# A nanobody against a helical face of a Rhodobacterales ABM domain

A glycine lies in the middle of this binding site, where it leaves a stretch of helix backbone uncovered among leucines, a methionine and a threonine. The target is an ABM domain-containing protein from Rhodobacterales, possibly one domain of a longer chain, and the binder is a nanobody (VHH). Nothing here has been tested at the bench: all structures and all changes in binding are a model's predictions.

Target sequence: MNEAIVVTLTPEQDHFDDLLLMLGTLIPGTRSFDGCEMAQVFHCKDKNEVVLLQVWQSSAAHDAYLDWRATNGHFDQVADLLAKEQIHKSYHLL

Starting nanobody: QVQLQESGGGLVQAGGSLRLSCAASGNTFSSSGYGWYRQAPGKEREFVAAIGSKGRTLYADSVKGRFTISRDNAKNTVYLQMNSLKPEDTAVYYCASLYGDYWGQGTQVTVSS

This is the structural model for those sequences.
């Protein structure tokens, strides 16, 4: 069952552009990961907000991706740029 | 719409240096960011370095202090200066736009011990 993932990131004020640069280096790995159907980055500097929108073939595919990112330390690198914890929400596609 | 061509690879001894170039053709180079990735045989492609359109840089921990990414907007070219090379740096090096829409075909770097 396809799963949609919405991640909201709030960077530290001086790190907005650093976050966009880092996400630009990470997104190719997301898009090419087995089971990823879509990954897109949206941003609004006035709101100080970056949003990741992803669609996965299954929860299992997304779980494998998360394990891969965690093992490679990428979540810690992103977290170092954030003012507060990211908000992560998952949904099922109809 | 954008073509990326790497050059400057080759064989070098450990401790040596190489400078890779990535020439971009097509649309707007100066408004885009670029990165270098590498892939050794039997391994996944890994991030090396990136540079944003405003000149911000990002490096993988394994290359910090040894590699320097830079850009020349007048020549539409991104560079990777690789110093203090190690056998572990042996790989095919790829240039790519940020977010991965465009990739070069790669250039081989071989570091002998």
């Amino acid at each position: 069952m396809n799963e949609a993932i919405v991640v909201t990131l709030t960077p530290e004020q001086d790190h907005f552009d650093d976050l966009l640069l880092m996400l630009g280096t990470l997104i190719p790995g997301t898009r090419s990961f087995d089971g990823c159907e879509m990954a897109q980055v949206f941003h609004c500097k006035d709101k100080n907000e970056v949003v990741l929108l992803q669609v996965w073939q299954s929860s299992a595919a997304h779980d494998a991706y998360l394990d891969w990112r965690a093992t490679n330390g990428h979540f810690d690198q992103v977290a170092d740029l954030l003012a507060k914890e990211q908000i992560h929400k998952s949904y099922h596609l109809l | 719409q954008v073509q990326l061509q790497e050059s400057g690879g080759g064989l070098v001894q450990a401790g040596g240096s190489l400078r890779l170039s990535c020439a971009a053709s097509g649309n707007t180079f100066s408004s885009s960011g670029y990165g270098w990735y590498r892939q050794a045989p039997g391994k996944e492609r890994e991030f090396v370095a990136a540079i944003g359109s405003k000149g911000r840089t990002l490096y993988a921990d394994s290359v910090k202090g040894r590699f320097t990414i830079s850009r020349d907007n007048a020549k539409n070219t991104v560079y990777l200066q690789m110093n203090s090379l190690k056998p572990e740096d042996t790989a095919v090096y790829y240039c790519a736009s940020l977010y991965g829409d465009y990739w070069g075909q790669g250039t081989q770097v071989t570091v002998s011990s």

Numbering runs sequentially along each chain and follows no antibody scheme. The glycine is the target's G24, with the acidic D17 and D18 to one side and P28 and R31 to the other. The starting nanobody meets the acidic pair with K54 and R56 of CDR2, while its L58 rests on the target's L21 and M22. CDR3 covers G24 with L98 and Y99, and its D101 pairs with the target's R31. Each design is made from, and compared with, the baseline, meaning the best design up to that point.

## CDR3 over the middle of the helix

Design 1 carries L98T in CDR3 and is far less likely to bind, by the model. The nanobody's L98 lies against the target's L21 and G24, whereas the threonine variant cannot be placed reliably. A shorter, more polar side chain probably covers this nonpolar patch poorly.

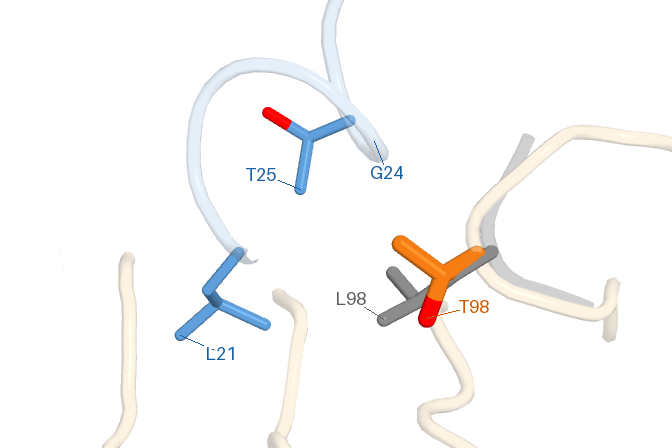
L98T beside the target's L21, G24 and T25, with the old side chain in gray, the new one in orange and target residues in blue. Each close-up shows one of several predicted models, with close polar atoms joined by dashes; the text counts only contacts that most of the models share.

Design 2 combines Y99F and G100D, and is superior by the score. F99 gives up the tyrosine's hydrogen bonds to the target's L20 and G24 backbone, but nestles against L20, L23, G24, I27 and V41 and keeps a backbone bond to R31. Position 100 goes from grazing the target's P28 to grazing R31. The nanobody also loses L98's contact with L21 and D101's salt bridge, so the contacts do not readily explain the gain. Both mutations enter the baseline.

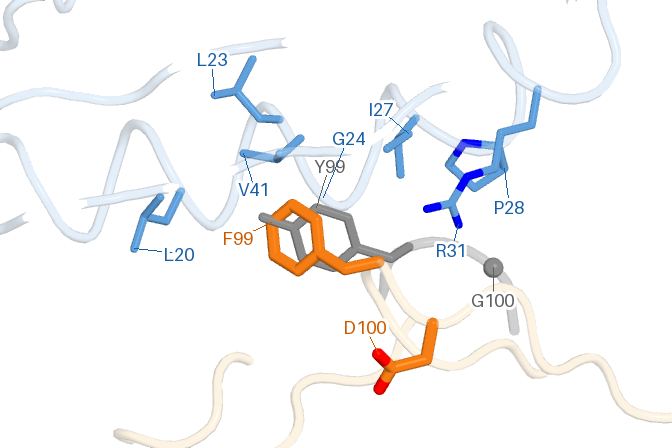
Y99F and G100D with the target's L20, L23, G24, I27, P28, R31 and V41.

With F99T, design 3 is far inferior by the score. The nanobody shifts to another pose, in which T99 meets the target's F16, H43 and K45 instead of the hydrophobic cluster around L23 and I27. The ring appears to be an anchor that a small polar residue cannot replace.

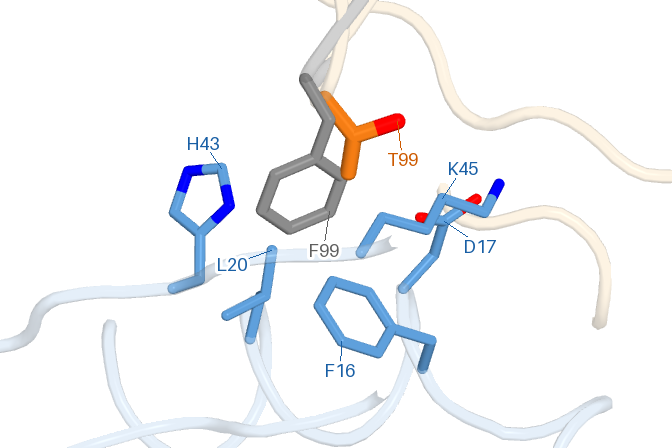
F99T with the target's F16, D17, L20, H43 and K45, the old binder laid onto the new pose.

## CDR2 beside the target's L21 and M22

L58F makes design 4 much less likely to bind, by the model. The phenylalanine keeps the leucine's contacts with the target's L21 and M22 and adds T25, but the nanobody's R56 stops packing against D17. The larger ring may nudge CDR2 out of its fit.

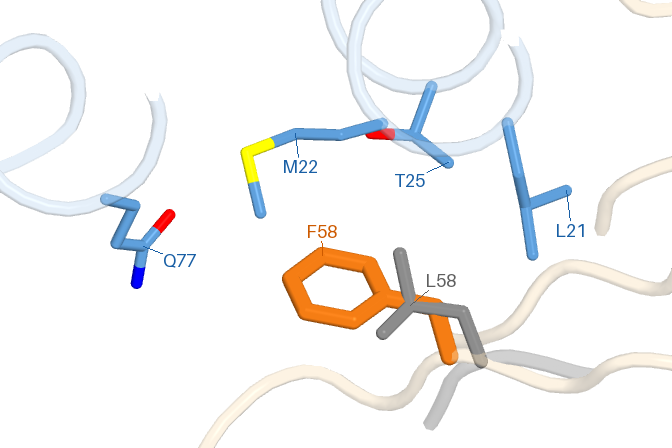
L58F near the target's L21, M22, T25 and Q77.

Design 5 pairs A50L with L58K, and the score puts it far below the baseline. The nanobody's A50 only brushes the target's L21 and T25, and L58 sits on L21 and M22. The variant has no dependable pose. Crowding at 50 and a charge against hydrophobic residues at 58 are both plausible causes.

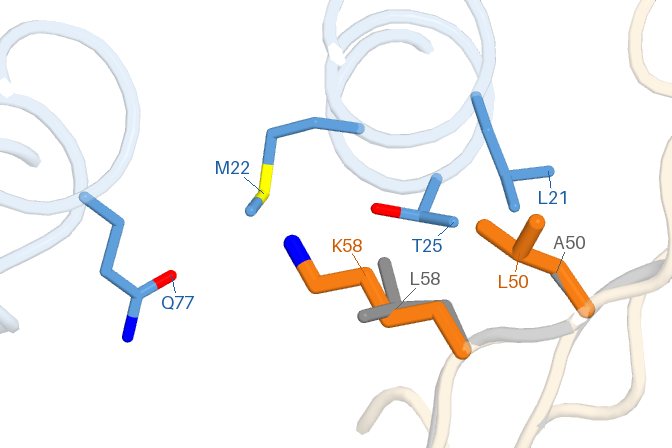
L58K and A50L with the target's L21, M22, T25 and Q77, the variant laid onto the earlier pose.

For design 6, with L58D, L98F and F99Y, the model finds binding far less likely. These positions cover the target's L21 and M22, its G24, and the cluster around L23, respectively, and no clear complex emerges once all three change. The starting nanobody docks with Y99, so suspicion falls more on the other two mutations.

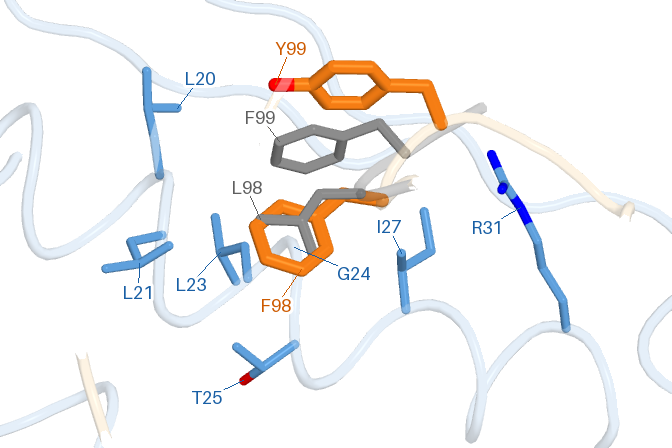
F99Y and L98F with the target's L20, L21, L23, G24, T25, I27 and R31, the variant laid onto the earlier pose.

## The charged ends of the site

Design 7 introduces D100T and is more likely to bind, by the model. The aspartate only skims the target's R31, and the threonine makes no lasting contact, so the interface offers no direct explanation. Threonine may favor a useful CDR3 shape, or ease repulsion with the nanobody's neighboring D101. T100 joins the baseline.

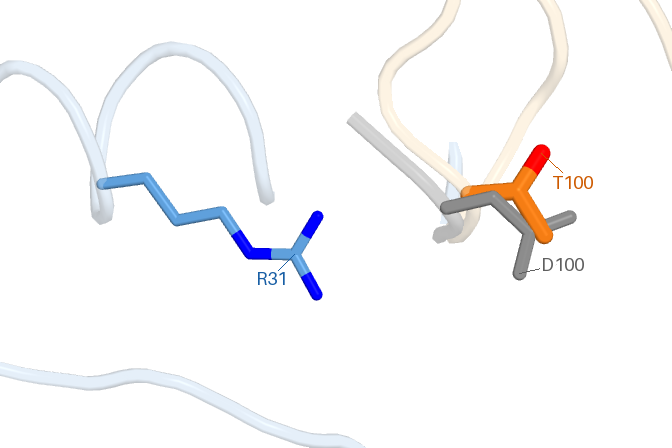
D100T beside the target's R31.

D101L leaves design 8 far inferior by the score. By now the nanobody's D101 hardly reaches the target's R31, while leucine packs against both P28 and R31. However, the framework's Y37 loses its packing on the target's T25. An acid may suit the neighborhood of an arginine even without a steady salt bridge.

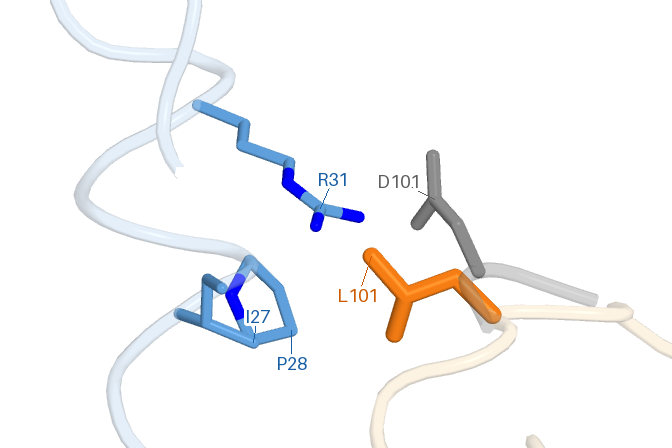
D101L with the target's I27, P28 and R31.

Design 9, carrying G52L and R56A, is much less likely to bind, by the model. In the baseline, G52 just touches the target's L21, and R56 forms salt bridges with D17 and D18. The model cannot settle on a pose for the variant. Alanine offers the acids no polar partner and leucine may not fit in place of glycine, but the two effects cannot be separated.

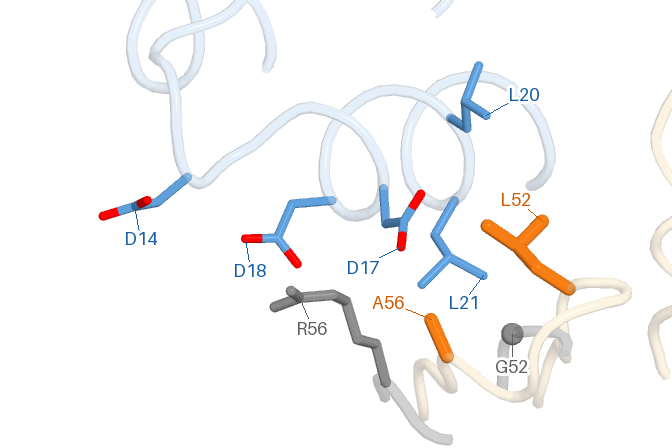
R56A and G52L with the target's D14, D17, D18, L20 and L21.

## Where the loops meet around the target's L21

Design 10 has L98F alone and comes out far inferior by the score. Where leucine contacts only the target's G24, phenylalanine reaches L21, G24 and T25 and makes a backbone hydrogen bond to R31. The nanobody's E44, R56 and A96 also gain contacts, with the target's W68, L21 and P28 respectively. Yet F99 loses its hold on the target's L20, L23 and G24, which suggests that the new ring displaces the anchor next door.

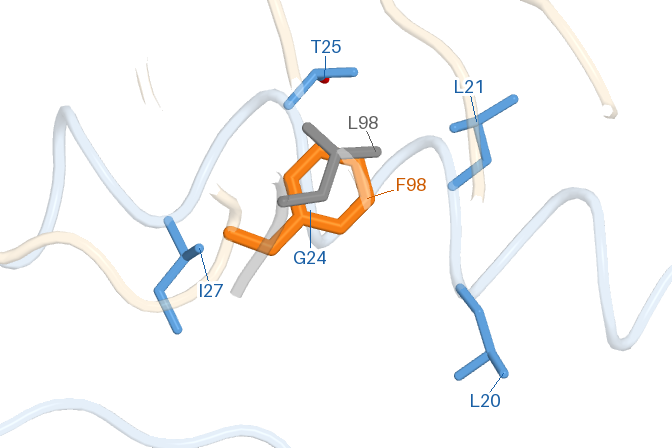
L98F with the target's L20, L21, G24, T25 and I27.

K54R and L98M together make design 11 far less likely to bind, by the model. R54 keeps the lysine's salt bridge to the target's D17 and its awkward closeness to the positive K45, but no longer packs on D17. M98 spreads from the target's G24 onto L21 and T25. Meanwhile the nanobody's Y37 and R56 lose packing on T25 and D17, so wider contact at 98 again comes with losses elsewhere, though either mutation could be responsible.

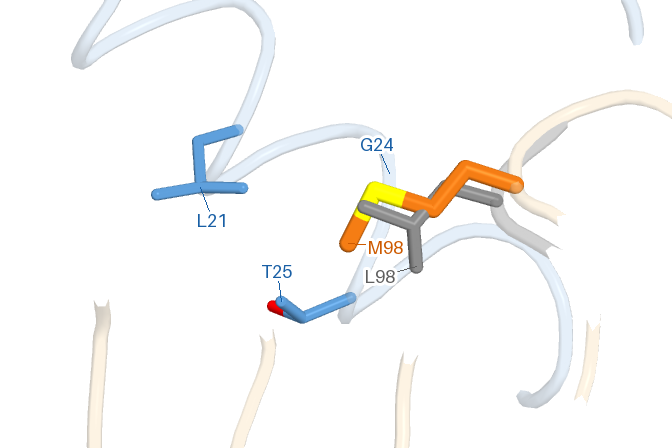
L98M with the target's L21, G24 and T25.

Design 12 brings G33D, R56N and F99Y, and by the score it is superior to the baseline. In CDR1, D33 packs against the target's L21, where glycine had no steady contact. N56 trades the arginine's salt bridges for hydrogen bonds to the target's D18 and the backbone of D17. Y99 keeps the ring's packing, extends it to I27, and hydrogen-bonds to the backbone of L20 and G24. The nanobody's L58 lets go of L21. Well-placed hydrogen bonds may account for the gain, but no single mutation can take the credit, and all three are carried forward.

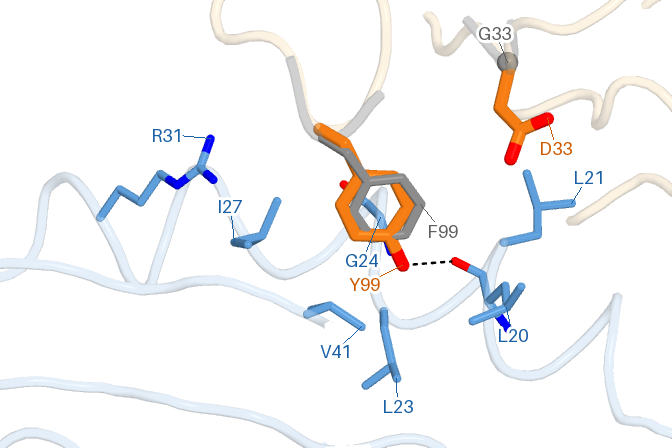
F99Y and G33D with the target's L20, L21, L23, G24, I27, R31 and V41.

With N56Y, L58V and Y99V, design 13 is much less likely to bind, by the model. No trustworthy pose is found. The mutations remove the amide that bonds to the target's D17 and D18, shorten the residue on M22 and take away the anchoring ring. That last change echoes F99T and might be enough alone.

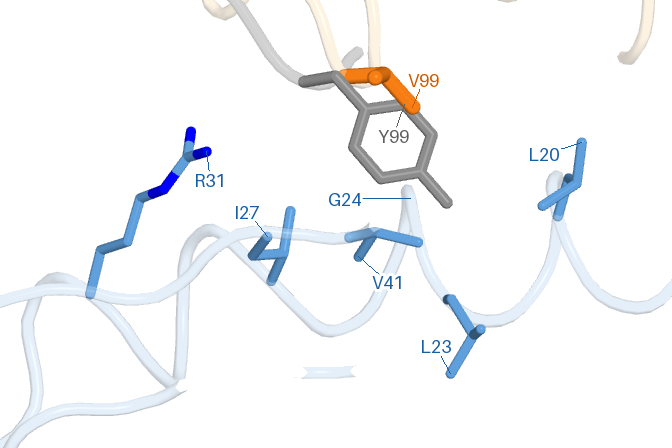
Y99V with the target's L20, L23, G24, I27, R31 and V41.

The score rates design 14, with L98I, far inferior. In this baseline L98 lies on the target's G24 and T25. Isoleucine keeps only G24, and the nanobody's Y99 loses contact with the target's I27. As the two side chains are equal in size and similarly hydrophobic, shape is the likely issue: isoleucine branches closer to the backbone.

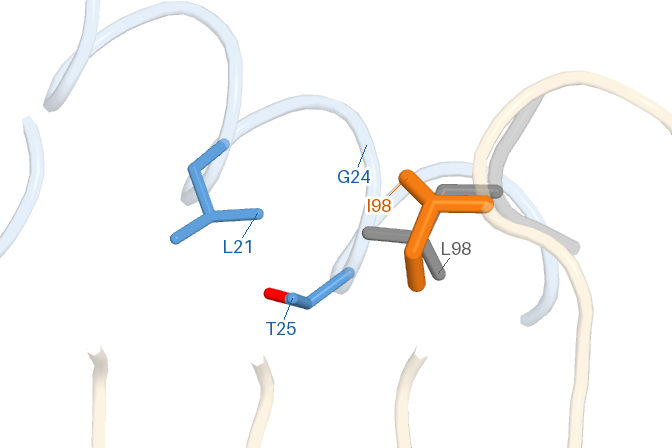
L98I with the target's L21, G24 and T25.

## CDR2 and the CDR3 flank

Design 15 combines G52N, Y99H and D101R, and binding becomes far less likely, by the model. Beforehand, G52 grazes the target's L21, Y99 fills the hydrophobic cluster and D101 has no stable partner. Afterward, the pose is uncertain. Asparagine adds bulk at 52, histidine is smaller and more polar than tyrosine, and arginine brings positive charge toward the target's R31; any of these could contribute.

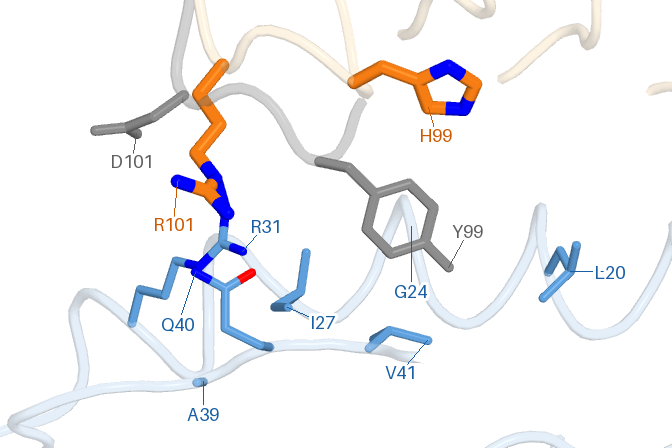
Y99H and D101R with the target's L20, G24, I27, R31, A39, Q40 and V41.

N56R, L58F and T100S give design 16, which is inferior by the score. R56 forms a salt bridge with the target's D18 but lacks the asparagine's bond to the D17 backbone. F58 rests on the target's M22 as leucine does, and S100 loses threonine's faint touch on R31. The framework's E44 gains a hydrogen bond to the target's W68. L58F is unfavorable alone in design 4, so this result does not establish that asparagine beats arginine at 56.

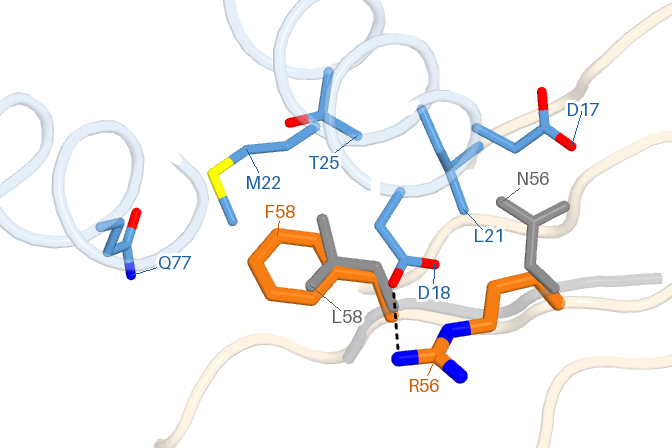
N56R and L58F with the target's D17, D18, L21, M22, T25 and Q77.

Design 17 carries only L58D and is far less likely to bind, by the model. Leucine packs on the target's M22, whereas aspartate makes only glancing contact with L21, M22 and T25. The nanobody's D101 regains its salt bridge with R31, evidently without compensating. A short, charged side chain seems a poor match for this greasy surface.

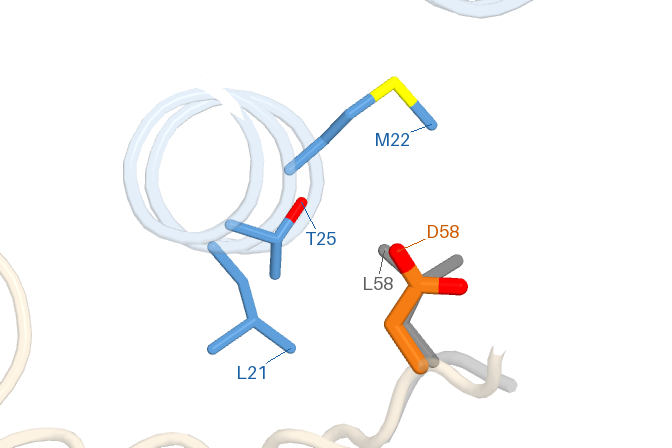
L58D with the target's L21, M22 and T25.

Design 18, with I51L, G52K and L58I, is far inferior by the score. The baseline's I51 and G52 lightly touch the target's L21 and its L58 sits on M22, but the variant finds no convincing placement. Lysine in place of glycine is the most drastic change, although the two subtler swaps cannot be cleared.

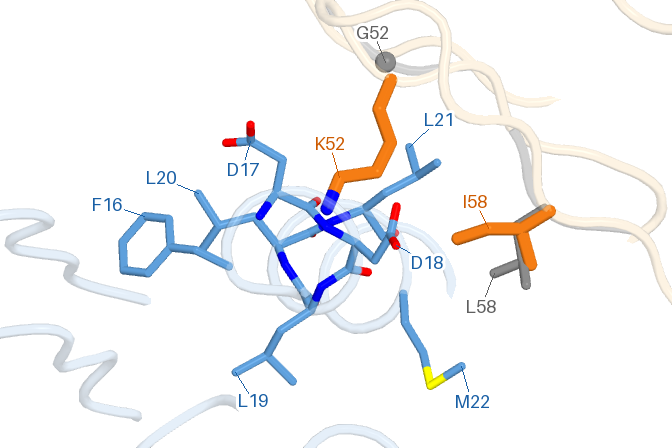
L58I and G52K with the target's F16, D17, D18, L19, L20, L21 and M22, the variant laid onto the earlier pose.

## The assembled interface

Design 12 is the best overall. It differs from the start by G33D, R56N and G100T, with position 99 back at tyrosine. By the model it is far more likely to bind than the starting nanobody, and its interface is predicted with confidence.

Its sequence: QVQLQESGGGLVQAGGSLRLSCAASGNTFSSSDYGWYRQAPGKEREFVAAIGSKGNTLYADSVKGRFTISRDNAKNTVYLQMNSLKPEDTAVYYCASLYTDYWGQGTQVTVSS

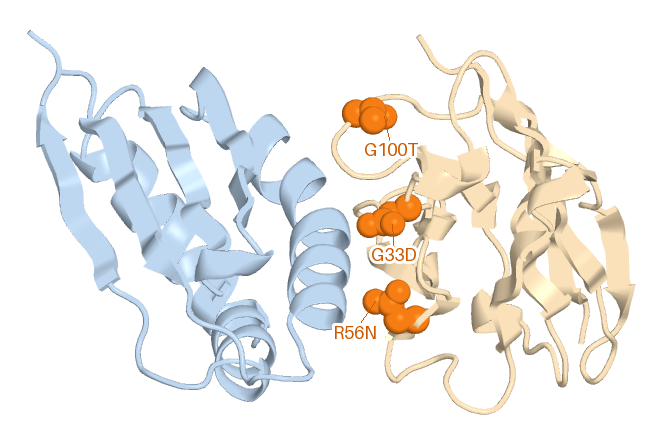
The whole complex, with the target in pale blue, the nanobody in pale orange and side chains that differ from the start as orange spheres.

## What the target wants from a binder

The predictions favor a large aromatic ring at nanobody position 99, set against the target's L20, L23, G24, I27 and V41. Phenylalanine and tyrosine both serve, and tyrosine can also hydrogen-bond to the helix backbone. They favor leucine at 98, over the target's G24 and T25, and leucine at 58, on M22. Every design that replaces either leucine fares worse, even with a similar side chain.

Around this core, the modelled interface uses K54 and a polar residue at 56 for the target's D17 and D18, with D33 and A50 against L21. The framework's Y37 and F47 hold the target's T25, and W103 covers P28. Threonine is preferred to aspartate at 100, and aspartate to leucine at 101.

The predictions argue against small residues at 99, charge at 58, and added bulk at 58 or 98. Enlarging G52 also looks risky, though it is only tried alongside other mutations. Extra contact at one position is a poor guide on this target, because it often comes at the expense of packing elsewhere.